A binder for this site faces a mixed chemical problem: it must cover hydrophobic and aromatic side chains spread over helices and strands, while accommodating the acidic and basic residues around them. The target is GTP cyclohydrolase 1 from Candidatus Falkowbacteria bacterium RIFOXYA2_FULL_38_12, and the binder is a 69-residue helical minibinder. Every structure and binding effect here is a computational prediction, with no experimental measurement behind it.

Target sequence: MQKIIKSLLVKIGENPNRDGLKETPDRVSQMYTEFFYGYDKGKKPKITVFDNEQSSNDQIIIDKGYFYSFCEHHMMPFFGEYYFAYVPDKKIIGLSKISRIVDYYASKLQVQERLTMEILDELENKLKPKGLAIIMSARHLCKEMRGVKKNKVEMTTHDFRGIFADNSKKKKELLDVISLTIK

Starting binder sequence: GGGDDAQFLLFAFFLMDAFAIVRENPDGDDDEDDRRLERLFRRNFDPNDPRLRDIFDDFMEFMRRYRNR

This is the structural model for those sequences.
Amino acid sequence: MQKIIKSLLVKIGENPNRDGLKETPDRVSQMYTEFFYGYDKGKKPKITVFDNEQSSNDQIIIDKGYFYSFCEHHMMPFFGEYYFAYVPDKKIIGLSKISRIVDYYASKLQVQERLTMEILDELENKLKPKGLAIIMSARHLCKEMRGVKKNKVEMTTHDFRGIFADNSKKKKELLDVISLTIK
Amino acid sequence: GGGDDAQFLLFAFFLMDAFAIVRENPDGDDDEDDRRLERLFRRNFDPNDPRLRDIFDDFMEFMRRYRNR
Repeated sequence: MQKIIKSLLVKIGENPNRDGLKETPDRVSQMYTEFFYGYDKGKKPKITVFDNEQSSNDQIIIDKGYFYSFCEHHMMPFFGEYYFAYVPDKKIIGLSKISRIVDYYASKLQVQERLTMEILDELENKLKPKGLAIIMSARHLCKEMRGVKKNKVEMTTHDFRGIFADNSKKKKELLDVISLTIK
Repeated sequence: GGGDDAQFLLFAFFLMDAFAIVRENPDGDDDEDDRRLERLFRRNFDPNDPRLRDIFDDFMEFMRRYRNR
């Protein structure tokens, strides 16, 4: 990996021996090894779920978090925030596990739409909820760096399933609760 | 160098390195990390390029929120 990064620096016209870059091949090699753990199925977070022993009036549980990933088209970062929501059936999840699952799927080359879907597929399989949803909004460096215009353009993707897809009143309730969570 | 392509790639590497530090050190000092990253930014990039400055400042705020959630 280090030799590849050094060759890349030379190819783009840089001097890899200058003080600002002489450590770069080592740092980037380590960084790729540590960041791209989403390709290693052995590093997928273990998800602790609990029985939903409380009576429920189809309560919506919401988690807001932050994510960082890499666009597969240009290998450039995209970063932002997500809202995950579900209506539990038999199982509930510890809130810290949601962000770890998001980080795992984000820690590989991605497309934001696929990242959105993969996170929700994993959580649906583990929780089997009455419904679940995710909304992801991110700034993409490839759009910022390759264009002439300096726009703070965020790309928003979403995936709504179960009662959030099938019941317009429940979807409206979700969007209202998200509005109260937005600062 | 290679102009915008070289700067583009180096800036991406810089942001990745910055994020790795924050993810590995959840109890780190935000102000100390901000000062270190600002120095590295100025050393390697034009600090007055409004596109790079805007992205860098937003990314610094994102990293604070990520660490402190």

All mutations are in the binder. Each mutant is made from, and compared with, the current lead, which at first is the starting design.

Does the Phe13Ile + Arg51Tyr mutant hold on to the target more tightly? Seemingly not; its predicted grip stays similar, and the lead is unchanged. In the binder's first helix, Phe13 rests on target Val28, whereas isoleucine reaches target Leu8 and Leu9. In the third helix, Arg51 only grazes target Glu144, while tyrosine hydrogen-bonds to its backbone and lies against target Lys149. Contacts are also lost elsewhere, so gains and losses may cancel.

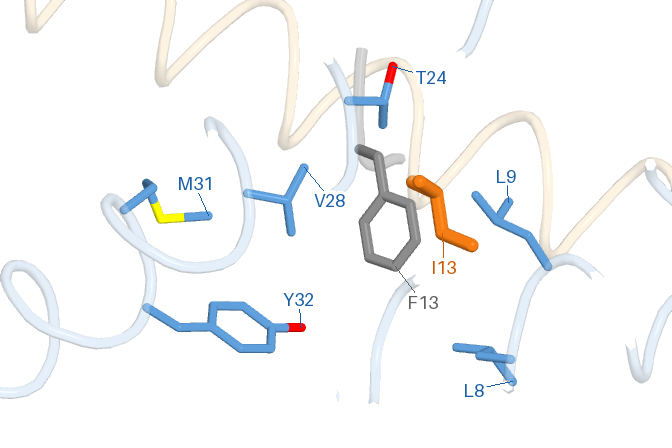
Phe13Ile near target Leu8, Leu9 and Val28, with the old side chain in gray, the new one in orange and target residues in blue. Here and below, any dashes link polar atoms that lie close in one sampled model; the text counts only contacts that most of the models share.

What does Phe59Asn + Tyr66Phe do to affinity? It is predicted to reduce it, so the lead stays. Binder Phe59 lies against target Tyr68 and Phe79, and binder Tyr66 touches the target's own Tyr66 and hydrogen-bonds to target Asp103. The mutant cannot be placed reliably on the target, so its contacts are unknown. Removing an aromatic ring and a hydroxyl group plausibly undermines the third helix's hold.

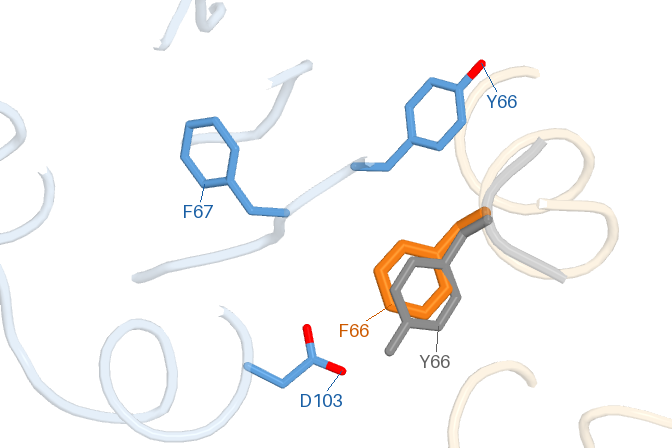
Tyr66Phe with target Tyr66, Phe67 and Asp103.

Does Phe13Trp + Glu24Arg bind better or worse than the current lead? Better, by prediction, and it becomes the lead. Trp13 keeps the contact with target Val28, extends to Ile5, Leu8, Leu9 and Thr24, and hydrogen-bonds to Tyr32. Its larger ring offers both more hydrophobic surface and an NH donor. Further along the first helix, Arg24 turns a like-charge encounter with target Glu34 into a salt bridge. Either mutation could account for the gain.

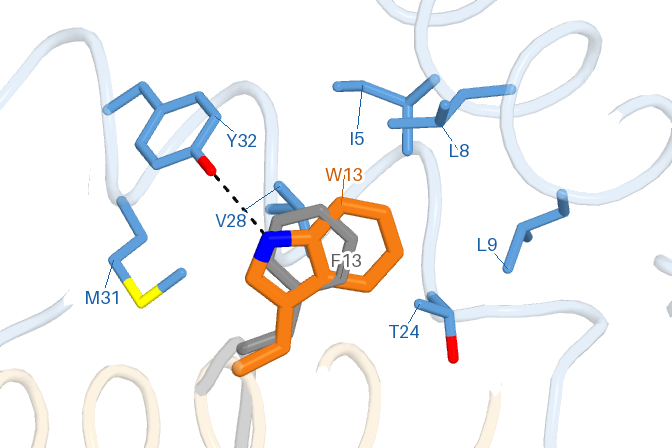
Phe13Trp among target Ile5, Leu8, Leu9, Thr24, Val28 and Tyr32.

How does binding shift, if at all, with Arg24Tyr + Arg51Leu + Leu52Tyr? The computed shift is downward, and the mutant is set aside. Tyr24 still touches target Glu34 but cannot form a salt bridge. In this lead, binder Arg51 and Leu52 both rest on target Met145. Leu51 merely brushes target Glu144 and Lys149, and Tyr52 finds no stable partner. Losing both a charge pair and cover for the methionine probably explains the drop.

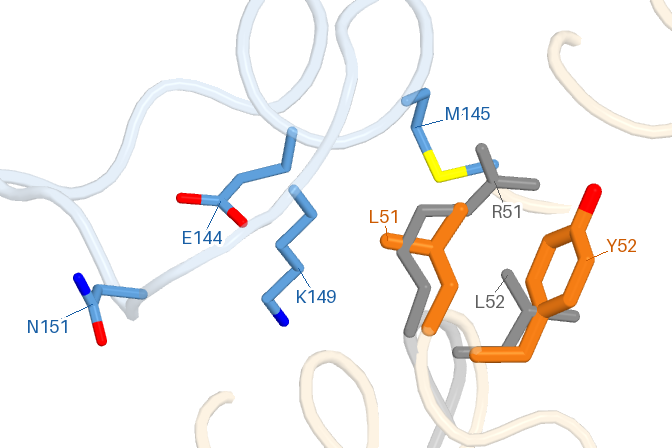
Arg51Leu + Leu52Tyr near target Glu144, Met145 and Lys149.

How would you characterise the outcome of Phe8Ala + Ala12Ser + Met63Ala? Predicted binding improves, and the lead takes on all three mutations. Early in the first helix, Phe8 touches target Met76, Leu141, Met145 and Arg146, while alanine keeps only the methionines. Ser12 retains target Pro77 but loses Met76, and binder position 63 has no lasting target contact either way.

These local losses do not explain the improvement. Elsewhere, however, binder Asp5 gains a salt bridge with target Arg146, and binder Arg43 meets target Arg18 and Gly20, although binder Asp54 loses its bridge to target Arg139. Removing bulk may let the binder settle differently.

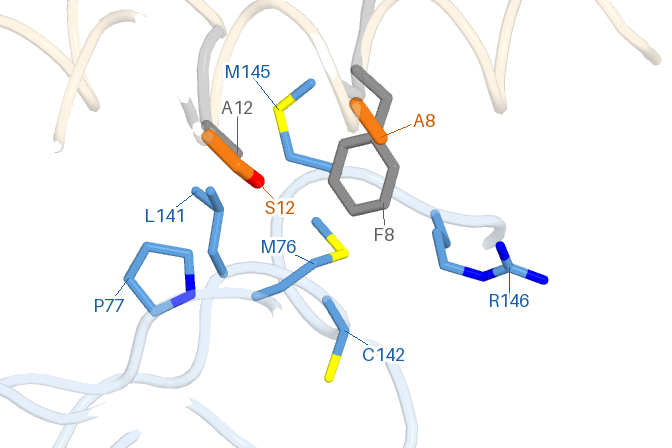
Phe8Ala + Ala12Ser beside target Met76, Pro77, Leu141, Met145 and Arg146.

Would Leu9Trp + Leu40Tyr + Arg69Leu bind more weakly or more strongly? More weakly, the prediction says, so none is kept. Binder position 9 trades target Leu8 for Met75. In the second helix, Tyr40 gains a hydrogen bond to the backbone of target Gly20, but binder Arg43 and Asn44 lose interactions with that loop. At the binder's C-terminus, Leu69 rests on target Tyr66, giving up arginine's contact with target Ser99 and salt bridge to Asp103. The new hydrogen bond apparently fails to repay these losses.

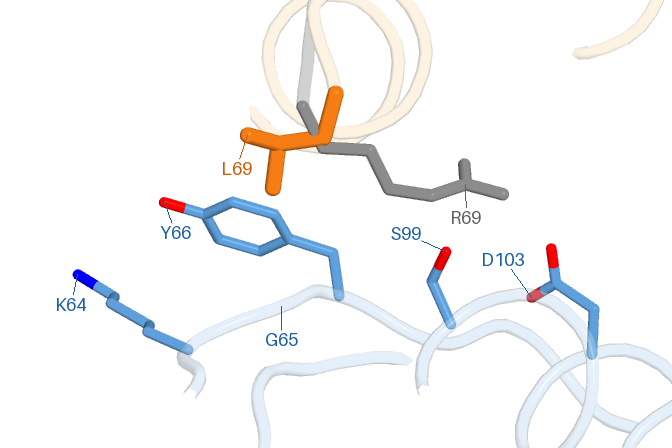
Arg69Leu near target Tyr66, Ser99 and Asp103.

Does the Arg65Ile + Arg69Lys mutant grip the target more tightly? Seemingly not; its modelled grip loosens, and the lead stands. Ile65 touches target Tyr66 just as arginine does. Lys69 also settles there, leaving target Ser99 and Asp103, so keeping a positive charge does not guarantee keeping a salt bridge. That loss may contribute, but it cannot be separated from the mutation at position 65.

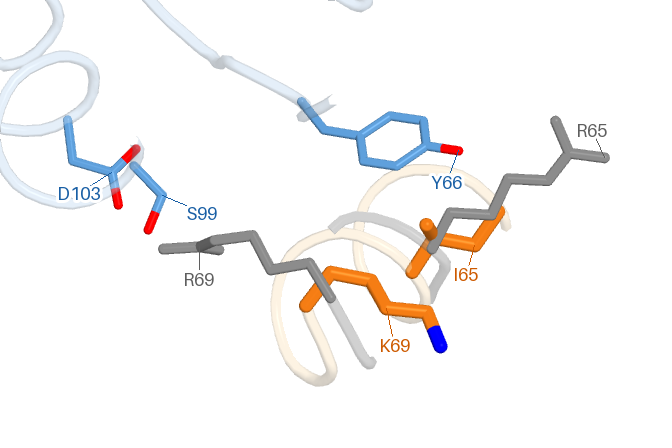
Arg65Ile + Arg69Lys with target Tyr66, Ser99 and Asp103.

What happens to affinity with Leu10Arg + Phe19Met? Predicted affinity is about the same, and neither mutation is adopted here. Binder Leu10 lies against target Glu14, but arginine ends up near the like charge of target Arg18. Met19 keeps phenylalanine's contact with target Tyr68. Meanwhile, binder Met16 leaves target Tyr32 for Tyr68 and Pro77, and binder Asp4 pairs with target Lys149. Charge repulsion could be offsetting these gains.

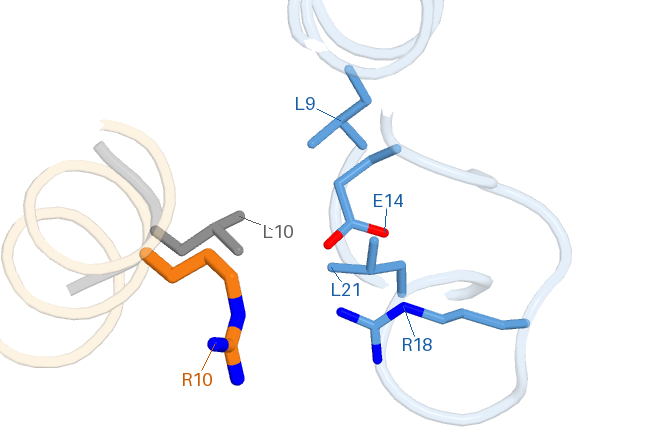
Leu10Arg near target Glu14 and Arg18.

Is Asn44Glu + Arg51Trp a better or worse binder than the current lead? Neither; the predictions are about level, and the lead remains. Binder Asn44 hydrogen-bonds to target Arg18 and the Gly20 backbone, and glutamate exchanges these bonds for a salt bridge with Arg18. Trp51 removes a like-charge approach to target Lys149, still hydrogen-bonds to Glu144 and lies against Met145. However, binder Asp5 loses its bridge to target Arg146, so this looks like an even trade.

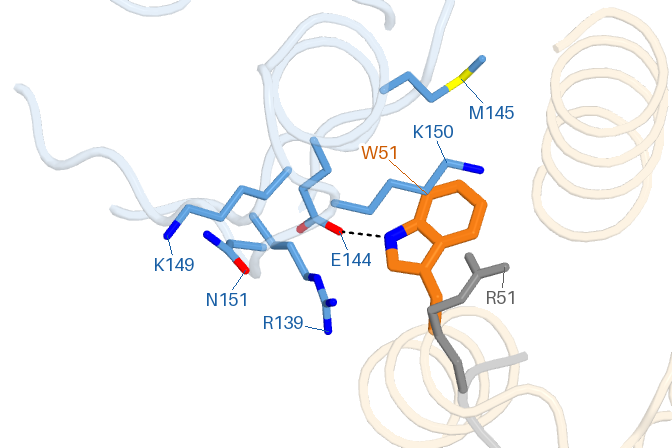
Arg51Trp beside target Glu144, Met145 and Lys149.

Which way, if any, does binding move with Ser12Val + Leu40Ala? It hardly moves in the prediction, so the lead is retained. Val12 adds target Phe70 and Met76 to serine's contact with Pro77, as suits a hydrophobic side chain. Yet binder Ala8 loses target Met76, and binder Phe11 and Leu15 lose target Leu141, which suggests that packing is merely redistributed. Ala40 gives up only faint contact with target Gly20 and Arg27.

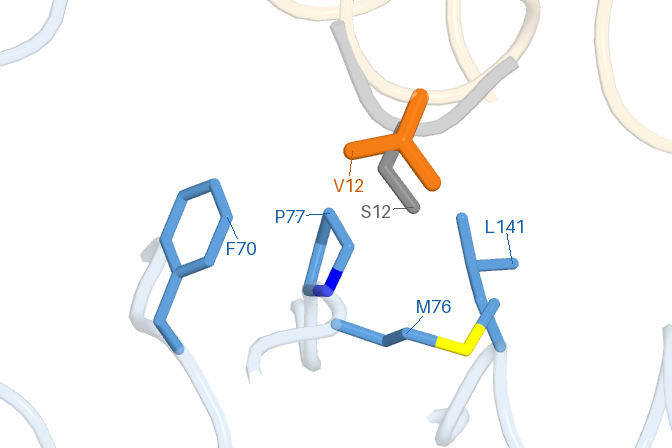
Ser12Val among target Phe70, Met76, Pro77 and Leu141.

What is the binding outcome of Phe19Met + Asp57Arg? Computed binding improves, making this mutant the current lead. Met19 again keeps contact with target Tyr68, binder Met16 again reaches target Tyr68 and Pro77, and binder Asp4 again pairs with target Lys149. Position 57, in the third helix, has no consistent target contact before or after.

Phe19Met brought no net gain alongside Leu10Arg. Perhaps Arg10 masked a benefit, or perhaps Arg57 helps indirectly through overall charge or helix stability. The contacts do not settle this.

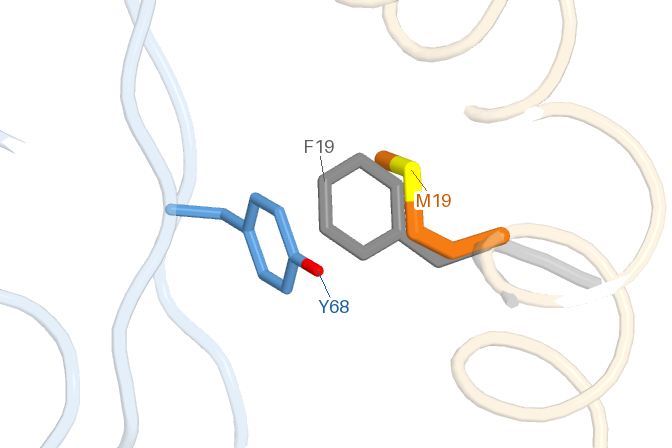
Phe19Met against target Tyr68.

Should we expect Leu15Ala + Phe62Tyr + Arg65Lys to bind more weakly or more strongly? More weakly, most likely, so the lead holds. Shortening binder Leu15 leaves only a glancing contact with target Leu141, which binder Ile55 also loses. Binder Phe62 lies across target Tyr66, Phe67, Tyr68, Phe79 and Gly80. Tyrosine adds hydrogen bonds to the Phe67 and Gly80 backbones but stops packing against Phe67 and Tyr68. Lys65 stays on target Tyr66. The added polar bonds seem not to compensate for the lost hydrophobic contact.

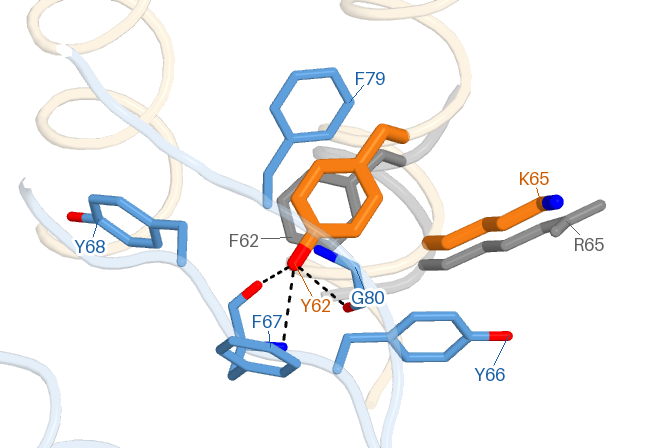
Phe62Tyr + Arg65Lys with target Tyr66, Phe67, Tyr68, Phe79 and Gly80.

Does Met16Leu + Arg51Asn + Tyr66Asp tighten the hold on the target? Seemingly not; the predicted grip loosens sharply, and the mutant is dropped. Leu16 stays well surrounded, exchanging target Pro77 for Tyr32 and Phe35. Asn51 keeps a hydrogen bond to the target Glu144 backbone but loses Lys149. Binder Asp66 gives up tyrosine's contacts with target Phe67 and Tyr68 and its hydrogen bond to Asp103, and binder Arg69 loses its bridge to that aspartate. Replacing a ring with a negative charge near an acidic residue is the likeliest cause, though it is not tested alone.

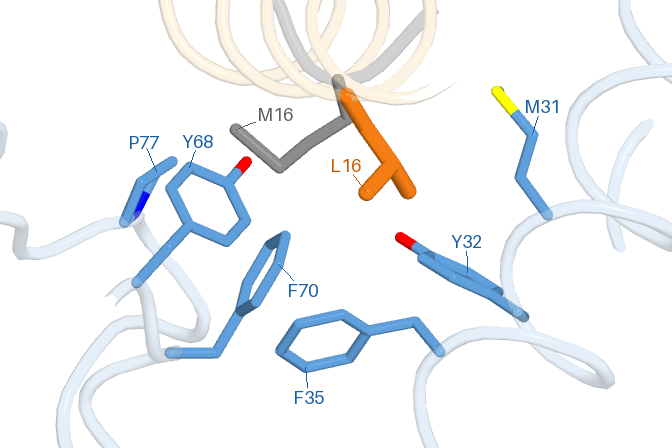
Met16Leu among target Met31, Tyr32, Phe35, Tyr68, Phe70 and Pro77.

What effect does Asp17Glu + Ile55Thr + Arg69Lys have on affinity? Little is predicted, and the lead stays as it is. Glu17 touches target Arg27 without aspartate's salt bridge. Thr55 swaps contact with target Leu141 for a hydrogen bond to Glu144. Lys69 again leaves target Asp103 for Tyr66. The contacts do not fully explain this tolerance, but these salt bridges appear dispensable here, which cautions against blaming Lys69 alone for the drop with Arg65Ile + Arg69Lys.

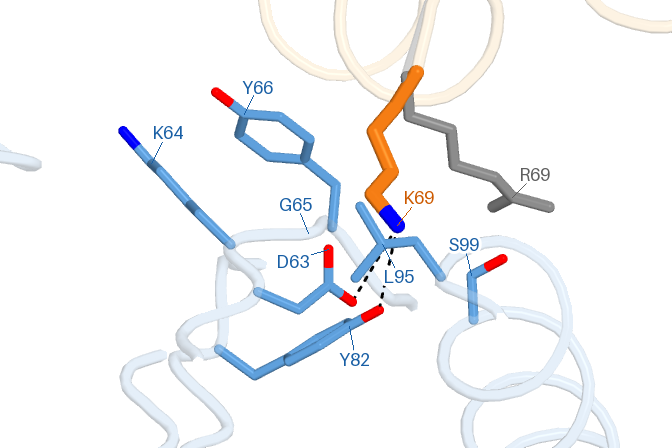
Arg69Lys near target Tyr66 and Ser99.

Does Phe11Trp + Tyr66Phe do better or worse than the current lead? Worse; predicted binding drops, and neither mutation is kept. Binder Phe11 spans target Leu141 and Met145, whereas the larger tryptophan touches only Met145. Binder Phe66 preserves the aromatic contacts with target Tyr66, Phe67 and Tyr68 but loses Asp103, having no hydroxyl to donate a hydrogen bond. That bond may well matter, although Trp11 could share the cost.

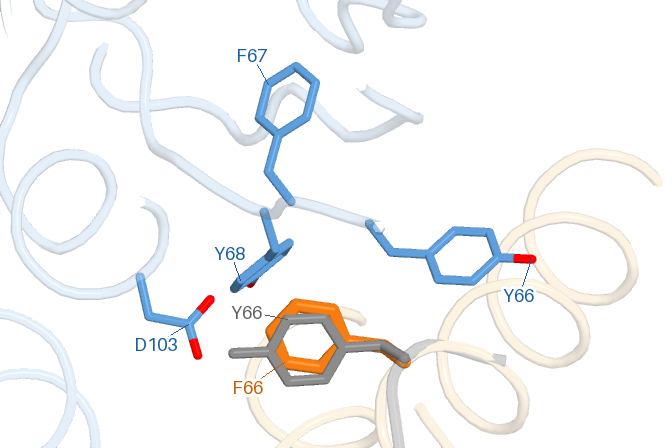
Tyr66Phe beside target Tyr66, Phe67, Tyr68 and Asp103.

How, if at all, does Asp58Asn + Phe59Met + Phe62Ile shift binding? Steeply downward in the prediction, leaving the lead in place. Asn58 replaces a salt bridge to target Arg139 with a hydrogen bond, while Met59 keeps contact with target Phe79. Of the broad patch under Phe62, isoleucine reaches only target Tyr66, and binder Tyr66 also loses target Phe67 and Tyr68. A short, branched side chain probably cannot replace the flat ring on these strands, though the other mutations may add to the damage.

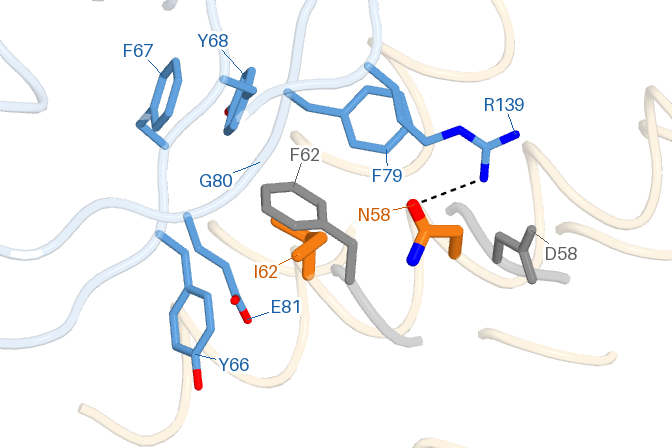
Asp58Asn + Phe62Ile with target Tyr66, Phe67, Tyr68, Phe79, Gly80 and Arg139.

The best design overall carries Phe8Ala + Ala12Ser + Phe13Trp + Phe19Met + Glu24Arg + Asp57Arg + Met63Ala. It is predicted to bind far better than the starting design, with a confidently modelled interface.

Final binder sequence: GGGDDAQALLFSWFLMDAMAIVRRNPDGDDDEDDRRLERLFRRNFDPNDPRLRDIFRDFMEFARRYRNR

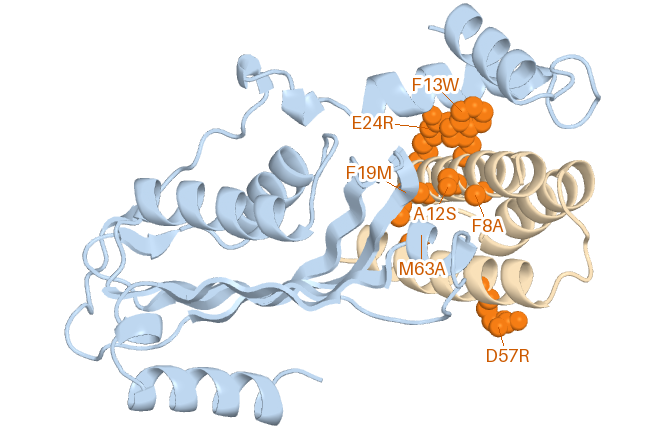
The final complex, with the target in pale blue, the binder in pale orange and side chains that differ from the start as orange spheres.

What, then, does this target want from a binder? With the caution that no mutation is tested alone, the predictions favor hydrophobic anchors on the first and third helices. These are Trp13, set among the target's helices and bonded to its Tyr32, and Phe62 and Tyr66 on the target's aromatic strands, with the tyrosine hydroxyl reaching target Asp103. Binder Met16, Met19 and Phe59 extend this surface, while Phe11, Leu15 and Leu52 cover target Leu141 and Met145. A small side chain suffices at binder position 8, and position 12 accepts serine or valine.

Around the edge, the predictions favor complementary charges, with binder Asp4, Asp5 and Asp58 facing target Lys149, Arg146 and Arg139. Individual bridges seem less dependable than the anchors: those from binder Asp17 and Arg69 can be lost without an evident net cost, and the one from Arg24 is absent from the final model. The predictions argue against losing the ring at binder position 62, removing the hydroxyl or introducing an acid at 66, and sacrificing hydrophobic cover for an extra hydrogen bond.